Editing a nanobody against Shigella flexneri HycA

Target, the formate hydrogenlyase regulatory protein HycA: MTIWEISEKADYIAQRHRRLQDQWHIYCNSLVQGITLSKARLHHAMSCAPDKELCFVLFEHFRIYVTLADGFNSHTIEYYVETKDGEDKQRIAQAQLSIDGMIDGKVNIRDREQVLEHYLEKIAGVYDSLYTAIENNVPVNLSQLVKGQSPAA

Starting nanobody, numbered sequentially along the chain: EVQLVESGGGLVQPGGSLTLSCAASGFTISDYIMAWYRQAPGKKRELVAGIFDDGITFYMDSVKGRFTISRDNAKNSVYLQMNSLRAEDTAVYYCAADVFVFRSGADYWGQGTLVTVSS

Modelled complex:
């Protein structure tokens, strides 16, 4: 393999990595814009913006985190909720981000209304659980939303 | 030659107000998300507020309703109006420019302006 062949491969790798990171960042911009522009009363506010994830606060009490999963070439967006029982984060949903800027093969990351709708579908269970608990006057339990986690007791 | 220069920091009493300014030179802010960050002693730098190139604003929960970000593309400047200041707002405030809402690193940063809220 010549230095020029190595250089071409290195440049391709760098371009693909940058492109994927750009798609992730565009998705994040669209989601923040979608939440901000929505006239629906979602009670959903931005809490923090660490290097690799968005953090939102619901009802001044619960946190939703949105992150691109670890790994150099990961295409997986993960959605977490912070549960009350001392756990930092629990994954409640996932989505796939294509290099061409599509979420789950159907949502364009630049369409902030569709991005918001898709996000709300991913976290809808949080609102359902809170609504049910409040209506029935019982303690909130978000642990039932955790994907891939069995109730160990 | 690319610079963001913050000004307007100072000492203020709790409940008081300050306006921070950020003047950009060497580039045009019109294509950027402009943001204010702050760093309190012993803490990590945190996002405070941002404004997209089309004027859509967003705020961290801790400052929403008290702080207002604005931009004046004709003056190549960004402002942060801070009202109802609290002791926990004491920090060095940084202006930043980026094409994305959050970052592993901003394209451009200012040197910071100190805000002290003293009881």
């Amino acid at each position: 393999m010549t230095i020029w062949e190595i250089s071409e491969k290195a440049d391709y790798i760098a371009q693909r990595h940058r492109r994927l990171q750009d798609q992730w960042h565009i998705y994040c911009n669209s989601l923040v814009q979608g939440i901000t522009l929505s006239k629906a009363r979602l009670h959903h506010a931005m809490s923090c913006a660490p290097d690799k994830e968005l953090c939102f606060v619901l009802f001044e009490h619960f946190r939703i985190y949105v992150t691109l999963a670890d790994g150099f070439n990961s295409h997986t967006i993960e959605y977490y909720v912070e549960t009350k029982d001392g756990e930092d984060k629990q994954r409640i949903a996932q989505a796939q981000l294509s290099i061409d800027g599509m979420i789950d093969g159907k949502v364009n990351i630049r369409d902030r209304e569709q991005v918001l709708e898709h996000y709300l579908e991913k976290i809808a269970g949080v609102y359902d659980s809170l609504y049910t608990a409040i209506e029935n006057n019982v303690p909130v339990n978000l642990s039932q939303l955790v994907k891939g986690q069995s109730p160990a007791a | 030659e690319v610079q963001l220069v913050e000004s307007g920091g100072g000492l203020v009493q709790p409940g008081g107000s300050l306006t921070l300014s950020c003047a950009a030179s060497g580039f045009t802010i019109s294509d950027y998300i402009m943001a204010w960050y702050r760093q309190a002693p012993g803490k990590k730098r945190e996002l405070v507020a941002g404004i997209f190139d089309d004027g859509i604003t967003f705020y961290m929960d801790s400052v929403k309703g008290r702080f207002t970000i604005s931009r004046d593309n004709a003056k190549n400047s960004v402002y942060l109006q801070m009202n109802s200041l609290r002791a926990e707002d004491t920090a060095v405030y940084y202006c930043a420019a980026d094409v994305f809402v959050f970052r592993s690193g901003a394209d451009y940063w200012g040197q910071g302006t100190l805000v002290t809220v003293s009881s």

Every structure and outcome here comes from computation, not from measured binding.

Step 1. What does F52E+D54E+V101N do to the starting nanobody? Result: Predicted affinity is far lower, and no reliable pose emerges. Originally, F52 in CDR2 and V101 in CDR3 both rest against the target's helical N29 and V32, while binder D54 forms a salt bridge with target R112. Making two hydrophobic side chains polar probably spoils that packing.

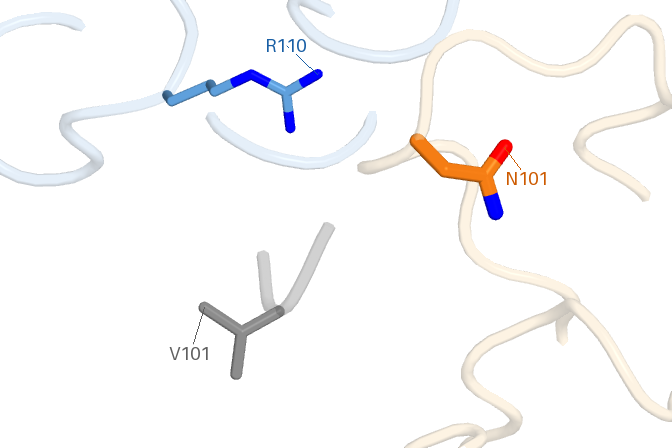
V101N near target R110, with the old binder laid onto the new pose, the old side chain gray, the new one orange and the target's residues blue. In every panel, a dashed line is a polar contact in that particular model; the description keeps to bonds found in a majority of the models.

Step 2. How does F58L+S104P fare? Result: The modelled interaction gets much weaker, with no dependable placement. The F58 ring in CDR2 had covered target V32 and M46, whereas binder S104 only grazed target D51. Leucine offers less surface, and proline may constrain CDR3.

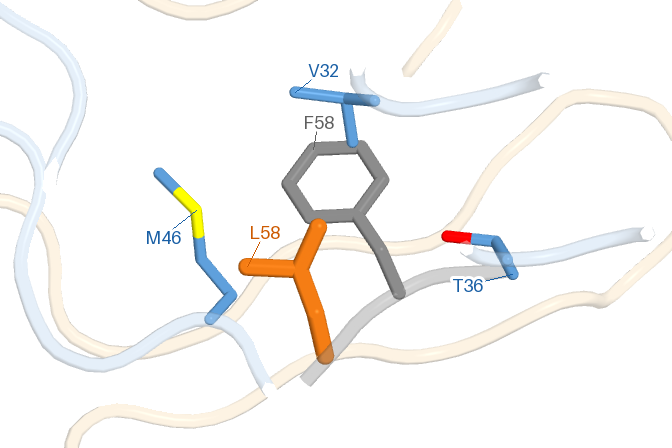
F58L with target V32, T36 and M46.

Step 3. What about I56W+F102Y? Result: The pair is predicted to be strongly deleterious, and the pose becomes uncertain. I56 in CDR2 had fitted against target Q33, T36 and L37, and F102 in CDR3 against target W24, H25, C28, K52 and L54. The added bulk or hydroxyl may fit poorly.

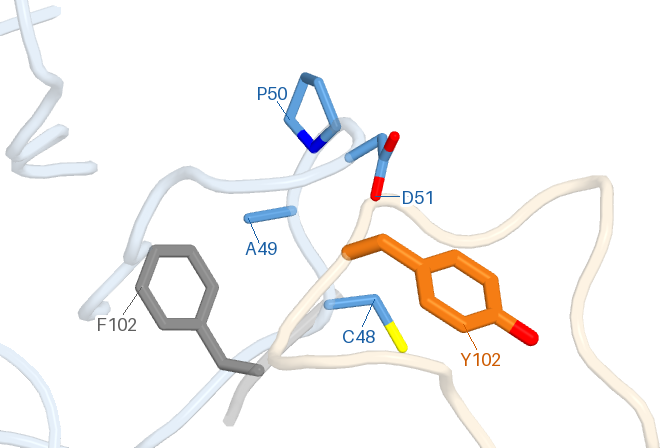
F102Y near target C48, A49, P50 and D51, with the old binder laid onto the new pose.

Step 4. What follows from I33V+F58V? Result: Predicted affinity is lower, with no trustworthy pose. I33 in CDR1 only brushed target N29, so losing the ring over target V32 and M46 seems the likelier cause in this background.

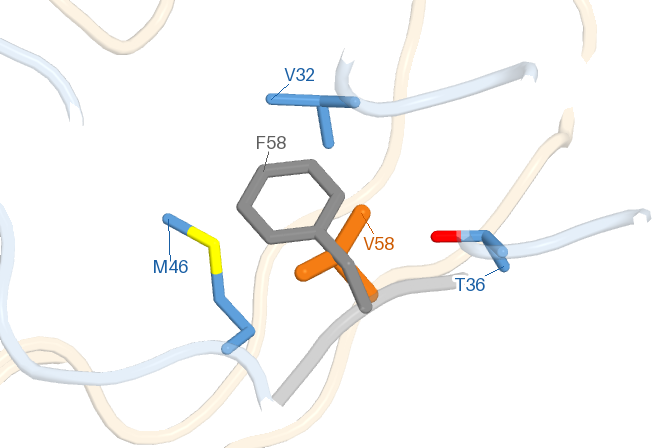
F58V with target V32, T36 and M46.

Step 5. How does F100N+V101H affect the design? Result: The modelled interaction is far weaker, and the binder cannot be placed reliably. In CDR3, F100 had lain against target D22 and H25, and V101 against target C28, N29 and V32. More polar replacements may pack poorly on this helix.

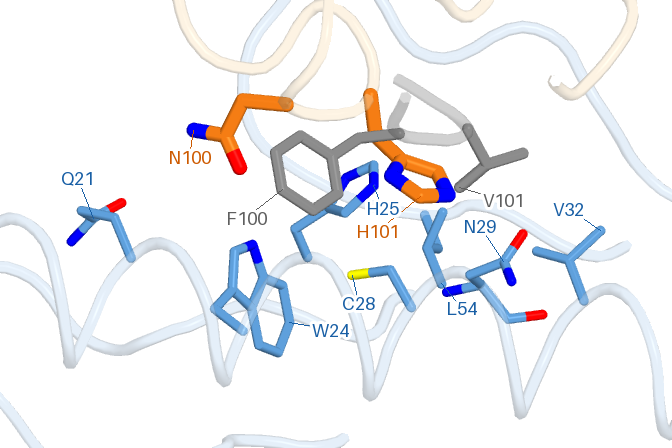
F100N+V101H with target W24, H25, C28, N29 and V32.

Step 6. What happens with F102W+S104Y? Result: Predicted affinity falls sharply, leaving the starting nanobody as the best design so far. No clear pose is found, but enlarging both residues may crowd CDR3 where it met target H25, C28 and the loop around D51.

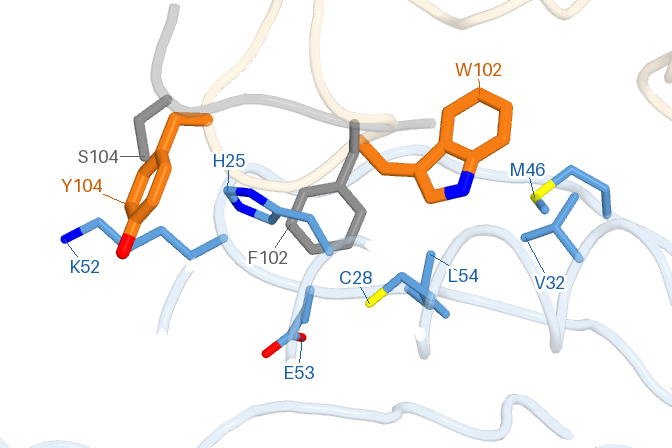
F102W+S104Y with target H25, C28, M46, K52 and L54.

Step 7. What does F100Y+F102M do? Result: Predicted affinity is far higher, and both edits are carried forward. Y100 keeps a ring against target H25 and adds a hydrogen bond to target D22. M102 makes a backbone hydrogen bond with target H25 and lies along target C28 and D51 through L54. Tyrosine's hydroxyl and methionine's flexibility could each contribute.

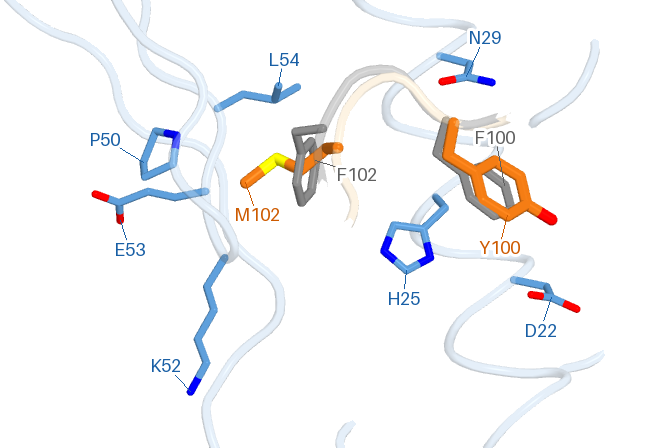
F100Y+F102M with target D22, H25, K52, E53 and L54.

Step 8. How does F58I+Y100R+R103H compare with the best design so far? Result: It is predicted to be deleterious. The binder adopts a different pose, with I58 on target T36 and L37, and position 103 moving from target H25 to K52, E53 and L54. R100 gains a backbone hydrogen bond with target N29 but loses the bond to D22, and its positive charge may be repelled by nearby target K52.

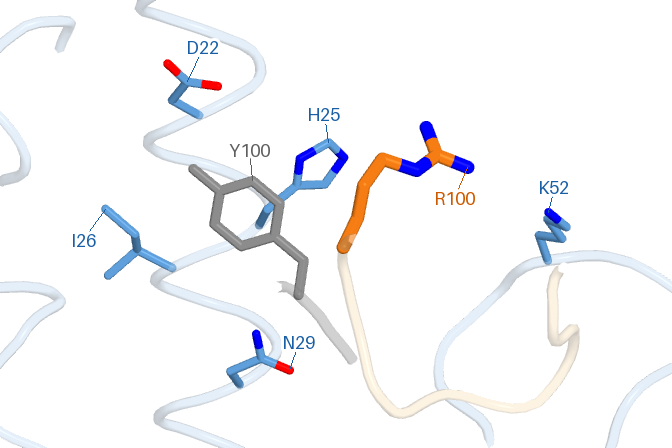
Y100R with target D22, H25, N29 and K52.

Step 9. What comes of D54N+F58V+Y100M? Result: The combination is predicted to be roughly neutral and is not kept. In a shifted pose, N54 trades the salt bridge for a hydrogen bond to target Q33, V58 meets target T36, and M100 lies on target W24, H25 and C28. Gains elsewhere, such as binder Y37 on target C48, may offset losses such as binder V101 on target C28.

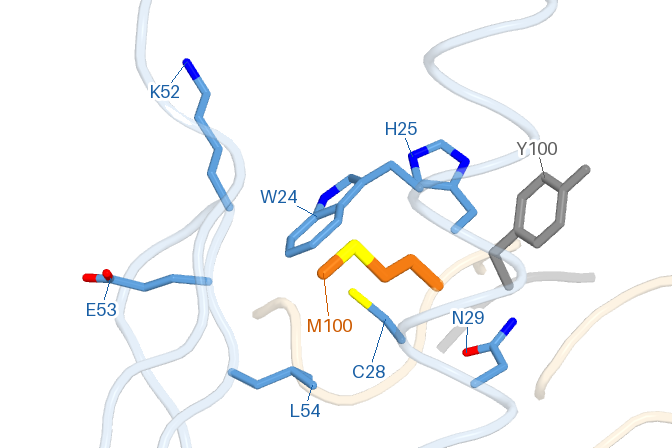
Y100M with target W24, H25, C28 and N29.

Step 10. And I56V+M102F? Result: Predicted affinity is about the same, and neither edit is kept. The smaller V56 still reaches target Q33, T36 and L37, while F102 settles on target M46, A49 and L54. Binder K44 also gains a salt bridge to target D51. Tolerance of phenylalanine hints that Y100 mattered more in step 7, although I56V clouds the comparison.

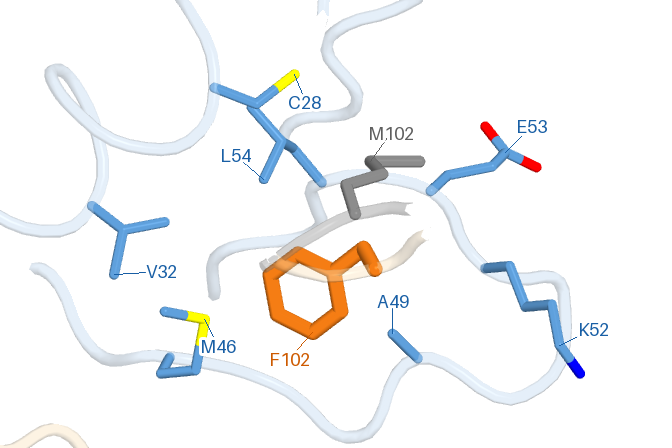
M102F with target C28, M46, A49 and L54.

Step 11. What is the effect of I56M+V99G? Result: The modelled interaction gets much weaker, and no convincing pose remains. V99 in CDR3 had a backbone hydrogen bond with target N29. Glycine may loosen the loop, or unbranched methionine may fit less well against target Q33, T36 and L37.

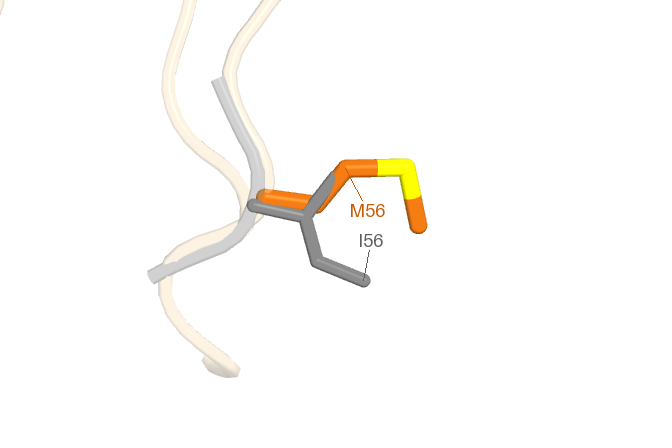
I56M, with the old binder laid onto the new pose and no target residue close enough to draw.

Step 12. How does D54N+D98N fare? Result: The pair is predicted to be beneficial and joins the best design so far. N54 again replaces the salt bridge to target R112 with a hydrogen bond to target Q33. Position 98 in CDR3 has no stable target contact before or after. Both edits remove a negative charge, and either the new bond or an indirect effect on CDR3 could explain the gain.

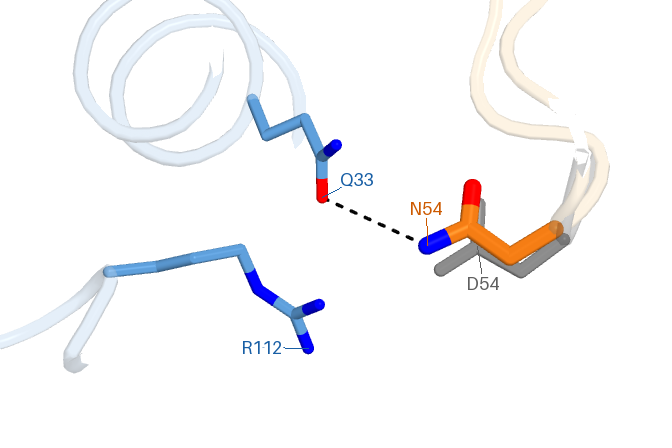
D54N with target Q33 and R112.

Step 13. What happens with I33V+V99R+S104T? Result: Predicted affinity is slightly higher, and all three edits are carried forward. V33 still only brushes target N29, R99 loses the backbone hydrogen bond to that residue, and T104 gives up a bond to the backbone of target D51 for a glancing contact with H25. These changes do not explain the gain, though new packing of binder Y100 on target N29 might.

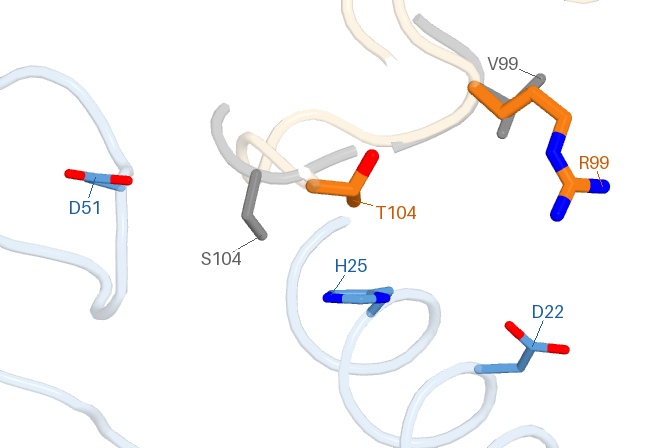
V99R+S104T with target D22, H25 and D51.

Step 14. What does Y100K+M102G do? Result: It is predicted to be strongly deleterious, with no reliable pose. Lysine replaces the ring on target H25 and N29 with a charged chain, and glycine removes the side chain that spanned from the target's helix to L54. Lost packing is the likely cost.

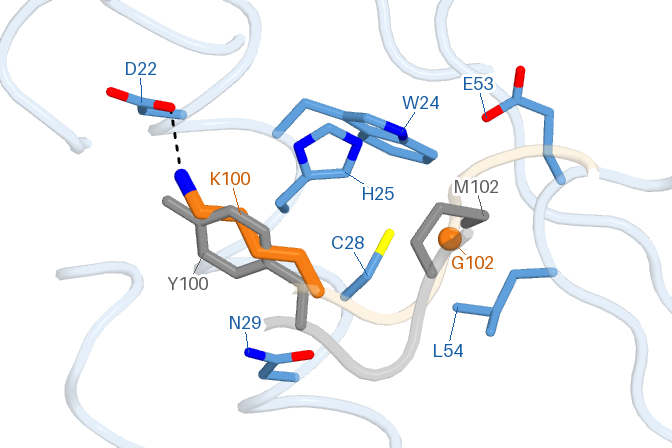
Y100K+M102G with target H25, C28, N29, E53 and L54.

Step 15. What about F52N+Y100M+T104H? Result: Predicted affinity is far lower, and the placement is uncertain. The rings of binder F52 and Y100 both disappear from around target N29, whereas binder T104 had little contact to lose. Since Y100M was tolerated in step 9, F52N is a plausible cause, but it is not isolated.

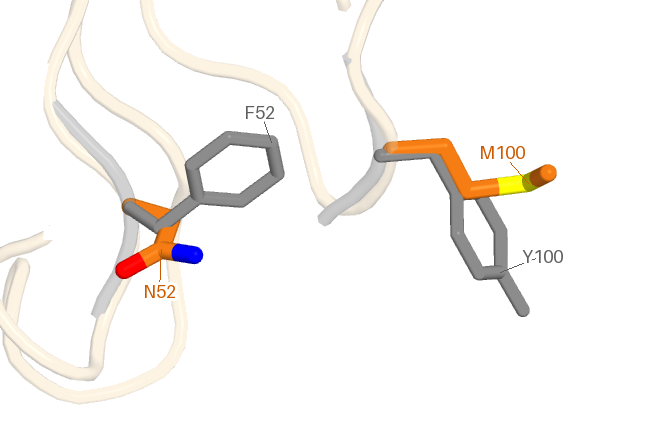
F52N+Y100M, with the old binder laid onto the new pose and no target residue close enough to draw.

The best design overall comes from step 13 and carries I33V+D54N+D98N+V99R+F100Y+F102M+S104T. Its predicted affinity is far higher than the starting nanobody's, and its interface is modelled with moderate confidence.

Final sequence: EVQLVESGGGLVQPGGSLTLSCAASGFTISDYVMAWYRQAPGKKRELVAGIFDNGITFYMDSVKGRFTISRDNAKNSVYLQMNSLRAEDTAVYYCAANRYVMRTGADYWGQGTLVTVSS

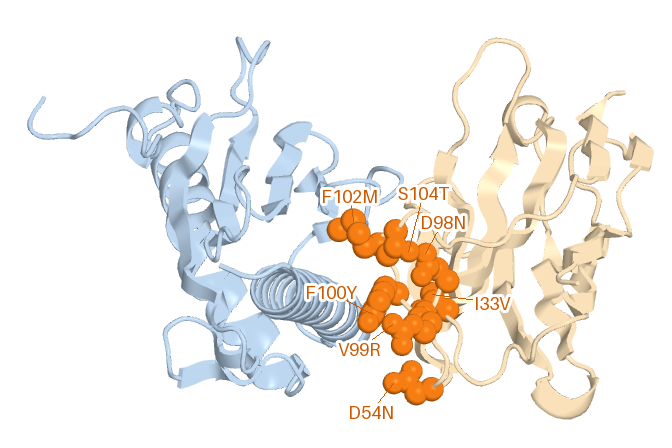
The final complex, with the target pale blue, the binder pale orange and side chains that differ from the start as orange spheres.

The predictions favor a binder that covers the target's helical face from H25 to L37 with largely hydrophobic side chains. In CDR3, that means tyrosine at 100, valine at 101 with its backbone hydrogen bond to target N29, and methionine or phenylalanine at 102 reaching target L54. In CDR2, they favor aromatic F52 and F58 over target V32, a branched isoleucine or valine at 56, and neutral N54 bonded to target Q33, adopted together with binder N98. Framework L47 and M60 extend the packing onto target M46 through A49.

Because the edits came in groups, what to avoid is inferred. The predictions disfavor combinations with polar replacements at binder positions 52 or 101, positive charge at 100, tryptophan at 56, tyrosine or tryptophan at 102, glycine at 99 or 102, or proline at 104.